Student: The target is a DUF4365 domain-containing protein from Actinomycetes: MEHNNHQGWFGEAFVGVLAAAAGLQHAKPQPDLGIDLEVRRDDPDPSIDARIDLQIKTQRVPDPSSLGEGITVRLEAHQYRRLIGIRQVPAFLIAVVVPQKPAHYSNASEQSLQLNHSAYWVSLAHDPYPLEGNQQRVSVTVPSKNLLTTAAIHELLDNGAPSGAAL

The starting design is an 82-residue minibinder: MDPLDELFRRRRPRLFDPLGGFPLQASIEQDPEAGTVTIAFARDPEALRRRARENPEARRQMLRFARALLALAAALEAVQRQ

Computed backbone of the complex, before any changes:
């Protein structure tokens, strides 16, 4: 069993808890889809069937205050290709920021579970540049202003690609 | 009338309040300065059980949240093992 899979499982679970806390359905799709998490909102109106697809990258940082303007994430070419362009189900890149040591990922008590640290989102739907033919990896900056909150997940479901919404 | 309906539609909030009360009695607090997400558990388990009995959607959402927490616990255990 590879160590890197465990950090990724935490990042997926972190986002899954946020989605569930927002009252949303979430599921891990089949692996051949290249998406880490599907999120949807059930609506009694069947014409409103909001869904989004999430690619989740977990990044270790020394200190969340050191993020500056954003988090740089490395993507494989096939992952980047799944995030660009206008899609029937909008896709987003999520960066989950964690401490250097796994012992610090959480702090539990009888009344609460604290998770370190946070997640951020970005849409690449309007990225102007498809990959060059021999490019294998892409660096993407996820803005640190785009905090993934329960309210933000609802905004992504409502809007598909964030245009004027600060949240 | 359509104009009055449009006005009242704008005044109706969405029915979701992430954890403030609608289907779950747990809350999520985020502290951007500290860089933490805190999941606070319900202080009134009987109110939670009553809501689950009376509202099938609330029960389903509580079960989804519980499954998400179990997945999180498993992930934490895995990253903390050698």
């Amino acid at each position: 069993m590879e160590h890197n899979n465990h950090q990724g499982w935490f990042g997926e679970a972190f986002v899954g808890v946020l989605a569930a806390a927002a009252g949303l359905q979430h599921a891990k799709p089949q692996p051949d889809l290249g998406i880490d998490l599907e999120v949807r909102r059930d609506d009694p109106d069947p014409s409103i069937d909001a869904r989004i697809d999430l690619q989740i990258k977990t990044q270790r940082v020394p200190d969340p205050s050191s993020l500056g303007e954003g988090i740089t994430v490395r993507l494989e070419a096939h992952q980047y290709r799944r995030l660009i362009g206008i899609r029937q189900v909008p896709a987003f890149l999520i960066a989950v920021v964690v401490p250097q040591k796994p012992a610090h990922y959480s702090n539990a008590s009888e009344q609460s579970l604290q998770l370190n640290h946070s997640a951020y989102w970005v849409s690449l739907a309007h990225d102007p540049y498809p990959l060059e033919g021999n490019q294998q990896r892409v660096s993407v900056t996820v803005p640190s202003k785009n905090l993934l909150t329960t309210a933000a997940i609802h905004e992504l479901l409502d809007n598909g690609a964030p245009s004027g919404a600060a949240l | 009338m359509d104009p009055l309906d449009e006005l009242f539609r704008r005044r109706r909030p969405r029915l979701f309040d992430p954890l403030g009360g609608f289907p779950l009695q747990a809350s999520i607090e985020q502290d951007p300065e500290a860089g933490t997400v805190t999941i606070a558990f319900a202080r009134d388990p009987e109110a939670l059980r009553r809501r689950a009995r009376e509202n099938p959607e609330a029960r389903r959402q509580m079960l989804r949240f519980a499954r998400a927490l179990l997945a999180l616990a498993a992930a934490l255990e895995a990253v903390q093992r050698q």

How does it sit?

Tutor: Its second strand pairs with the target's strand through backbone hydrogen bonds to Gln111, Leu113, Leu115 and His117. Its third helix lies along a target helix, covering Trp9, Phe10, Ala13, Val17 and Ala20. These structures, and every verdict on binding, come from computation rather than measurement.

Student: The binder's Leu72 rests against the target's Phe10, Ala13, Val17 and Leu115. Is aspartate in its place a gain or a loss?

Tutor: A large predicted loss. The mutant finds no reliable placement, probably because burying a charge among hydrophobic groups is costly.

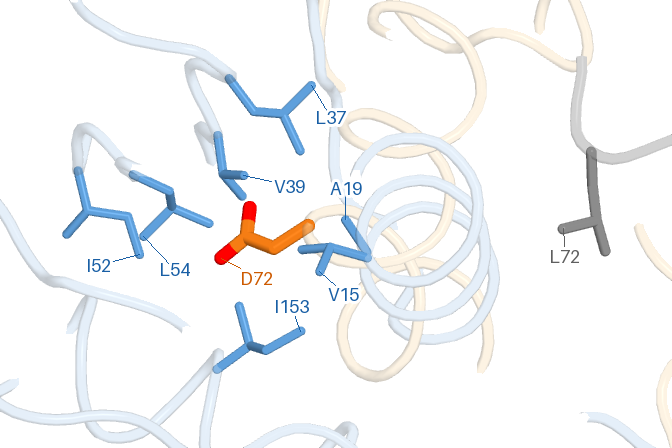
Aspartate in place of Leu72, overlaid on the earlier pose near target Val15, Ala19 and Leu37, with the old side chain gray, the new orange and target residues blue. Only one of the repeated predictions is pictured each time, with dashes for its possible hydrogen bonds; the text goes by what most predictions agree on, which may be fewer bonds.

Student: Leu76, on the same helix, touches the target's Phe10 and Ser106. Is phenylalanine there beneficial?

Tutor: No, it is predicted to be very detrimental. No convincing complex forms, suggesting that the ring needs more room than this site offers.

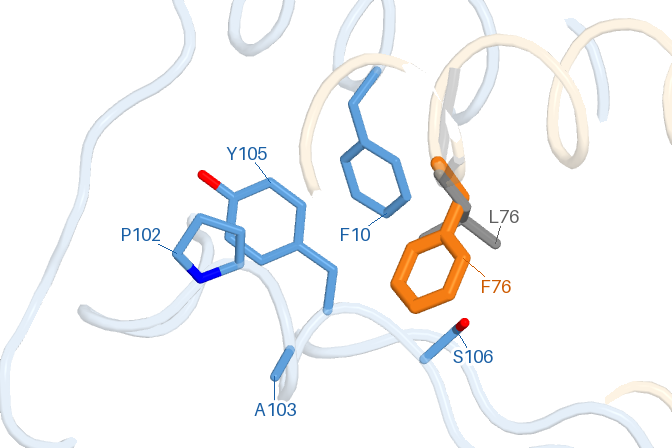
Phenylalanine in place of Leu76, with target Phe10, Tyr105 and Ser106.

Student: Gln30, in the binder's first strand, hydrogen-bonds to the backbone of target Leu148 and touches Thr149. Is the design worse with histidine there?

Tutor: Yes, modelled binding is worse. Histidine trades both contacts for one with target Leu147. Its shorter, stiffer side chain probably cannot make glutamine's bond.

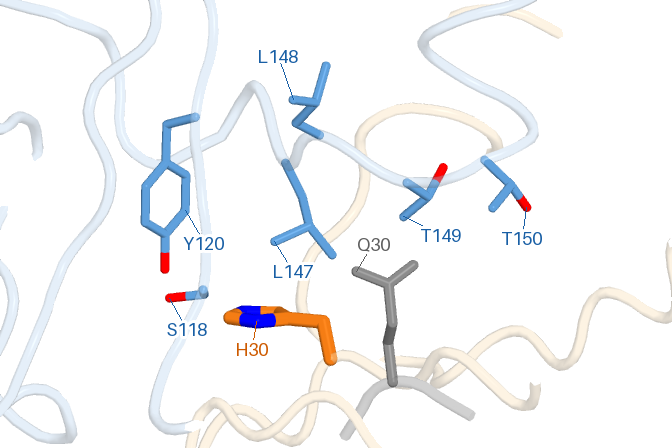
Histidine in place of Gln30, with target Leu147, Leu148 and Thr149.

Student: The binder's Phe16 lies in a loop, without lasting target contact. Which way does leucine move binding?

Tutor: Neither way, by prediction. Leucine only grazes target Thr150, so this position seems peripheral.

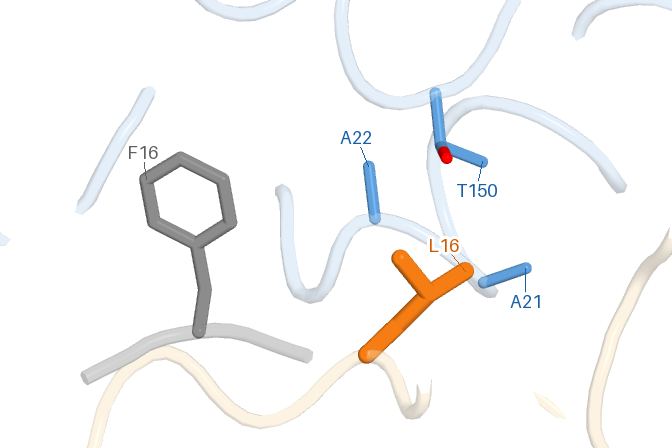
Leucine in place of Phe16, with the old binder overlaid on the new pose, near target Ala21 and Thr150.

Student: Ile39, in the pairing strand, touches target Val17 and shares a backbone bond with Leu113. True or false: leucine there binds about as well as the best design so far?

Tutor: False; it is expected to bind worse. It keeps both interactions and adds packing against Leu113, so contacts don't explain the loss. Perhaps isoleucine's branching near the backbone suits a strand better.

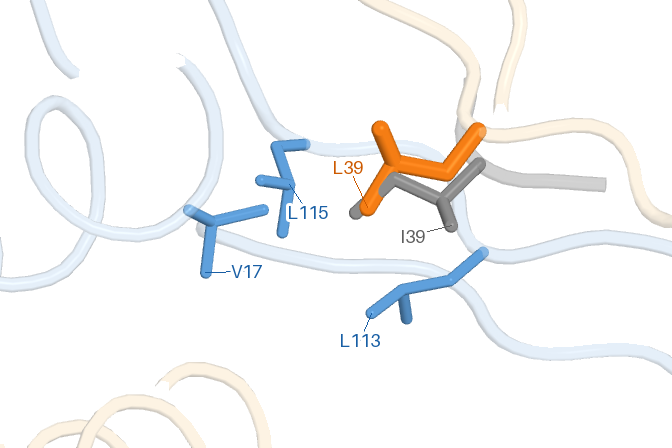
Leucine in place of Ile39, with target Val17, Leu113 and Leu115.

Student: The binder's Thr36 touches target Gln114 and pairs with His117 through the backbone. Does valine in its place hurt?

Tutor: No, computed binding is essentially unchanged. Both contacts persist, and the binder's Thr38 now meets Gln114 too. Valine has a similar shape, so the hydroxyl seems dispensable. The swap isn't kept.

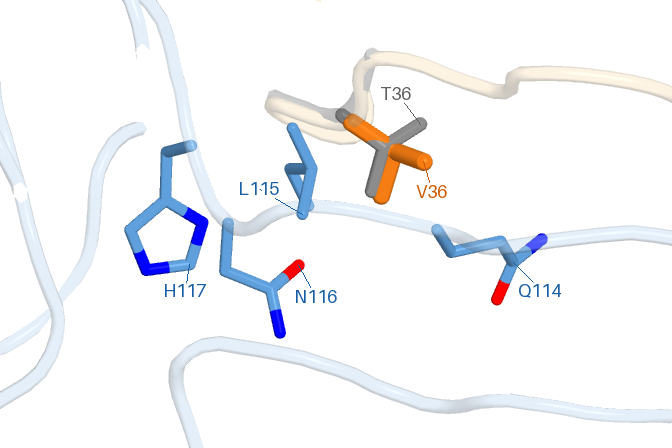
Valine in place of Thr36, with target Gln114 and His117.

Student: Back to Ile39, which rests on target Val17. Is valine a gain or a loss?

Tutor: A predicted loss. It keeps the backbone bond but no longer reaches Val17. The binder's Ile28 and Val37 gain contacts, while Gly35 loses its hydrogen bond and Thr36 and Phe41 lose some packing. Given the leucine result, this site seemingly wants both isoleucine's length and its branching.

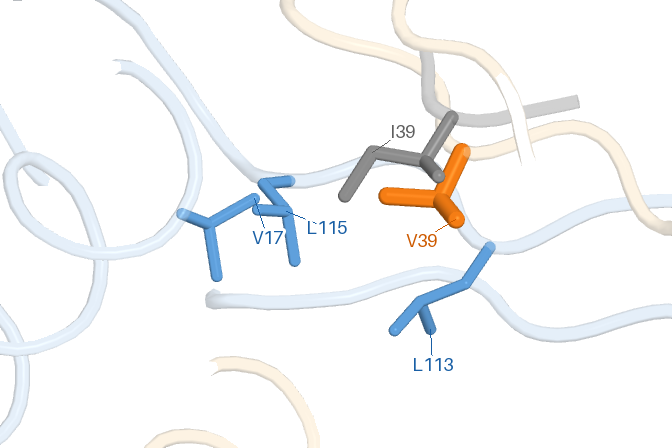
Valine in place of Ile39, with target Val17, Leu113 and Leu115.

Student: Next along that strand, Ala40 just brushes the target's Gln111 and Ser112. Is leucine there beneficial?

Tutor: Yes, the prediction improves, making this the best design so far. Leucine brushes the same residues just as lightly, so contacts offer no explanation. It may steady the strand, which leucine generally suits better than alanine.

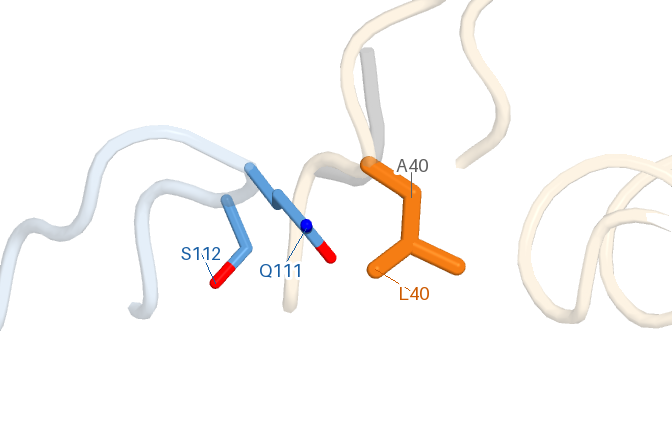
Leucine in place of Ala40, with target Gln111 and Ser112.

Student: With Leu40 carried forward, take the binder's Gly35, whose backbone hydrogen-bonds to target His117. Is the design worse with leucine there?

Tutor: Yes, far worse in the model, with no dependable pose. Glycine may permit a backbone shape or close approach that leucine prevents.

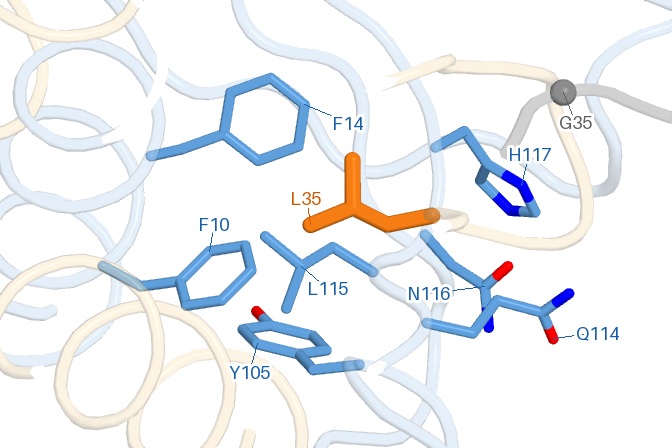
Leucine in place of Gly35, overlaid on the earlier pose near target Leu115, Asn116 and His117.

Student: The binder's Phe41 pairs with target Gln111 and lies against it, Ser112 and Leu113. Which way does tyrosine move binding?

Tutor: There is no predicted change. The pose shifts: tyrosine keeps those contacts, reaches target Glu110 and hydrogen-bonds to Ser112's backbone. The binder's Pro18, Ile28 and Val37 gain contacts, but Gly35 loses its bond. These changes may cancel, and phenylalanine stays.

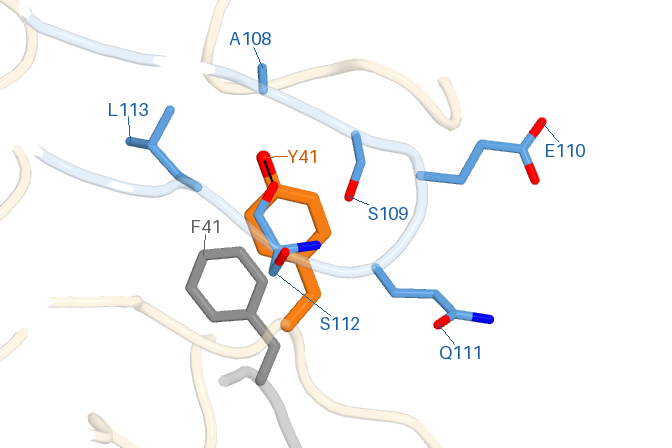
Tyrosine in place of Phe41, with target Glu110, Gln111, Ser112 and Leu113.

Student: Pro32, in the loop between the binder's strands, leans on target Leu147. True or false: tyrosine there binds about equally?

Tutor: False; expected binding is worse. Tyrosine hardly meets Leu147. The binder's Ile39 and Phe41 gain contacts, but Gly35 and Thr36 both lose their bonds to target His117. Proline's rigidity probably positions that end of the strand.

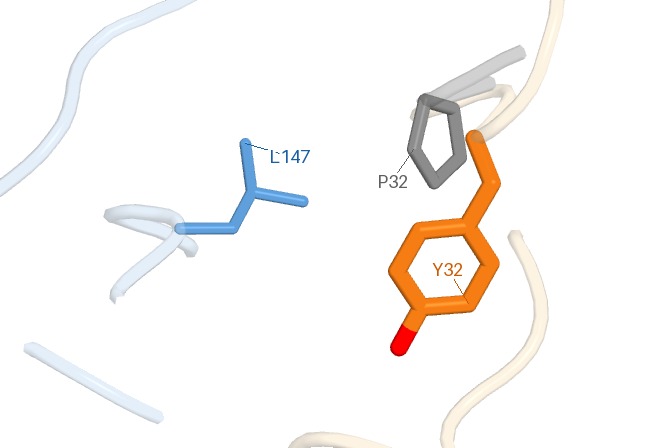
Tyrosine in place of Pro32, with target Leu147.

Student: Arg64, on the binder's third helix, lies against target Gln25. Does aspartate in its place hurt?

Tutor: Yes, it hurts predicted binding. Aspartate only skims the target's Ala20, Gln25 and His26. Lost reach is a plausible cause, though the charge reverses too.

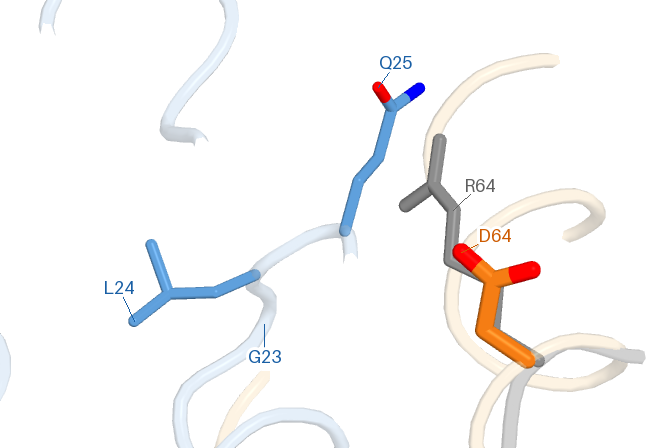
Aspartate in place of Arg64, with target Gly23, Leu24 and Gln25.

Student: Alongside Leu40, the binder's Ile39 touches both target Val17 and Leu113. Is valine at 39 a gain or a loss in this setting?

Tutor: Again a predicted loss. Its backbone bond survives, but both side-chain contacts vanish, as does the bond from binder Thr36 to target His117. Valine still looks too short.

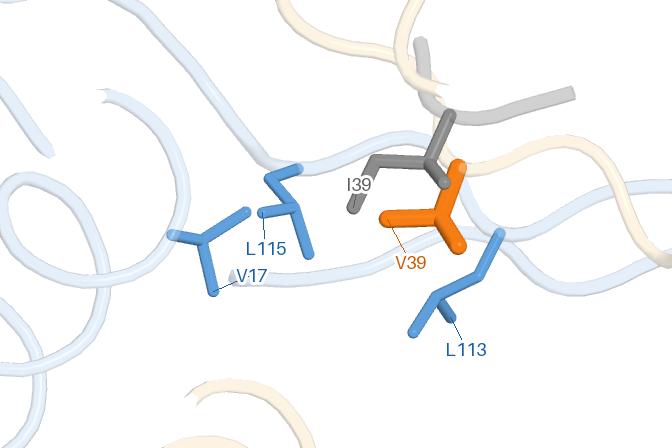
Valine in place of Ile39 in the Leu40 design, with target Val17, Leu113 and Leu115.

Student: The binder's terminal Gln82 touches and hydrogen-bonds to target His6. Is arginine there beneficial?

Tutor: No, the model finds it detrimental. Arginine gives up His6 and merely grazes target His3. Glutamine can both donate and accept hydrogen bonds, which may suit histidine better.

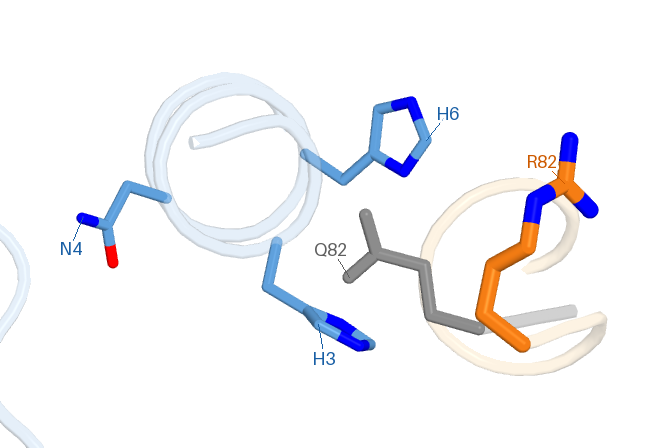
Arginine in place of Gln82, with target His3, Asn4 and His6.

Student: Ala68, on the binder's third helix, sits against target Val17. Is the design worse with isoleucine there?

Tutor: Yes, predicted binding is much worse, and the placement becomes uncertain. The helices probably approach too closely for a bulky, branched side chain.

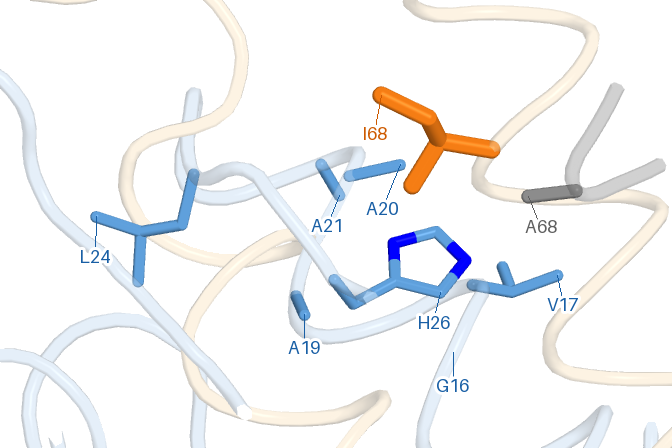
Isoleucine in place of Ala68, overlaid on the earlier pose near target Gly16, Val17 and Ala20.

Student: Ser27, in the binder's first strand, has no persistent target contact. Which way does glycine move binding?

Tutor: Upward, by prediction, so this mutant becomes the best design so far. Glycine makes no lasting contact either, leaving the gain unexplained. Any effect is presumably indirect, through the binder's own shape.

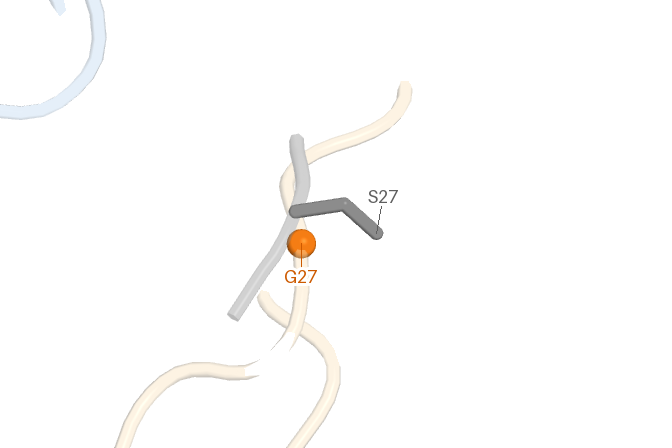
Glycine in place of Ser27, with no target residue close enough to draw.

Student: Keeping Gly27 and Leu40, return to Leu72, nestled among the target's Phe10, Ala13, Val17 and Leu115. True or false: phenylalanine there binds about equally?

Tutor: False; computed binding is far worse, and no trustworthy pose emerges. Together with aspartate, this suggests the site needs leucine's size and shape as well as its hydrophobicity.

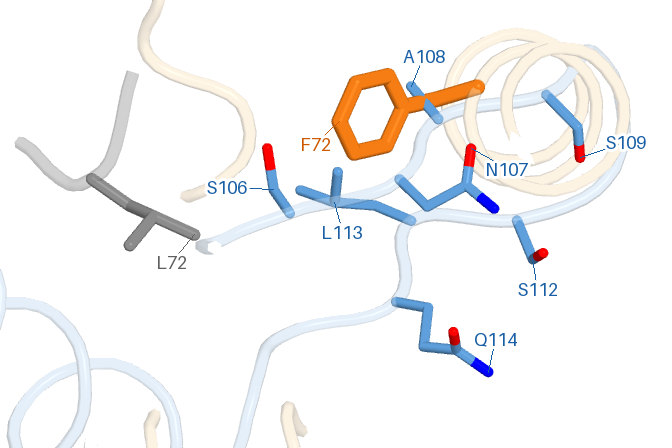
Phenylalanine in place of Leu72, overlaid on the earlier pose near target Ser106, Ala108 and Leu113.

Student: Leu15, in a binder loop, lightly touches the target's Ala108 and Leu113. Does phenylalanine in its place hurt?

Tutor: No, modelled binding is essentially unchanged. Even those light contacts fade, so they probably matter little. Leucine stays.

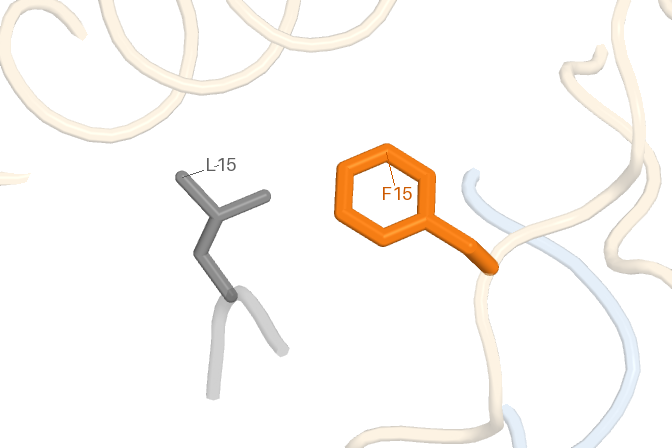
Phenylalanine in place of Leu15, with the old binder overlaid on the new pose and no target residue close enough to draw.

Student: Which design is best overall?

Tutor: The one with leucine in place of Ala40 and glycine in place of Ser27: MDPLDELFRRRRPRLFDPLGGFPLQAGIEQDPEAGTVTILFARDPEALRRRARENPEARRQMLRFARALLALAAALEAVQRQ

It has a confidently modelled interface and is predicted to bind better than the starting design.

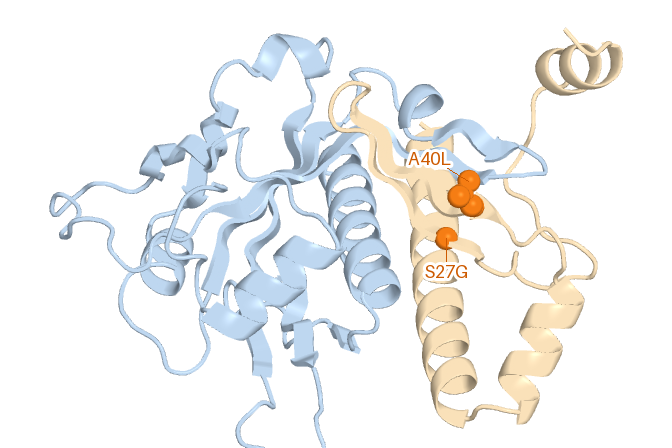
The final complex, with the target pale blue, the binder pale orange and the changed positions, Gly27 and Leu40, as orange spheres.

Student: What does this target want from a binder?

Tutor: The predictions favor a strand paired with the target from Gln111 to His117, plus a closely fitted hydrophobic helix over its Phe10 and Val17. On the binder's helix, they favor small Ala68 and medium-sized Leu72 and Leu76. Extra bulk at any of these, or aspartate at 72, is the thing to avoid.

Along the binder's strand, they favor Gly35, isoleucine over leucine or valine at 39, and an aromatic ring at 41, with Pro32 in the preceding loop. Around the edges, they prefer the binder's Gln30 and Gln82 for hydrogen bonding and long Arg64 to short, acidic aspartate. Positions 15, 16 and 36 tolerate conservative swaps.

They also favor Leu40 and Gly27, which scarcely meet the target, if at all. Added contacts alone are therefore a poor guide to predicted binding here.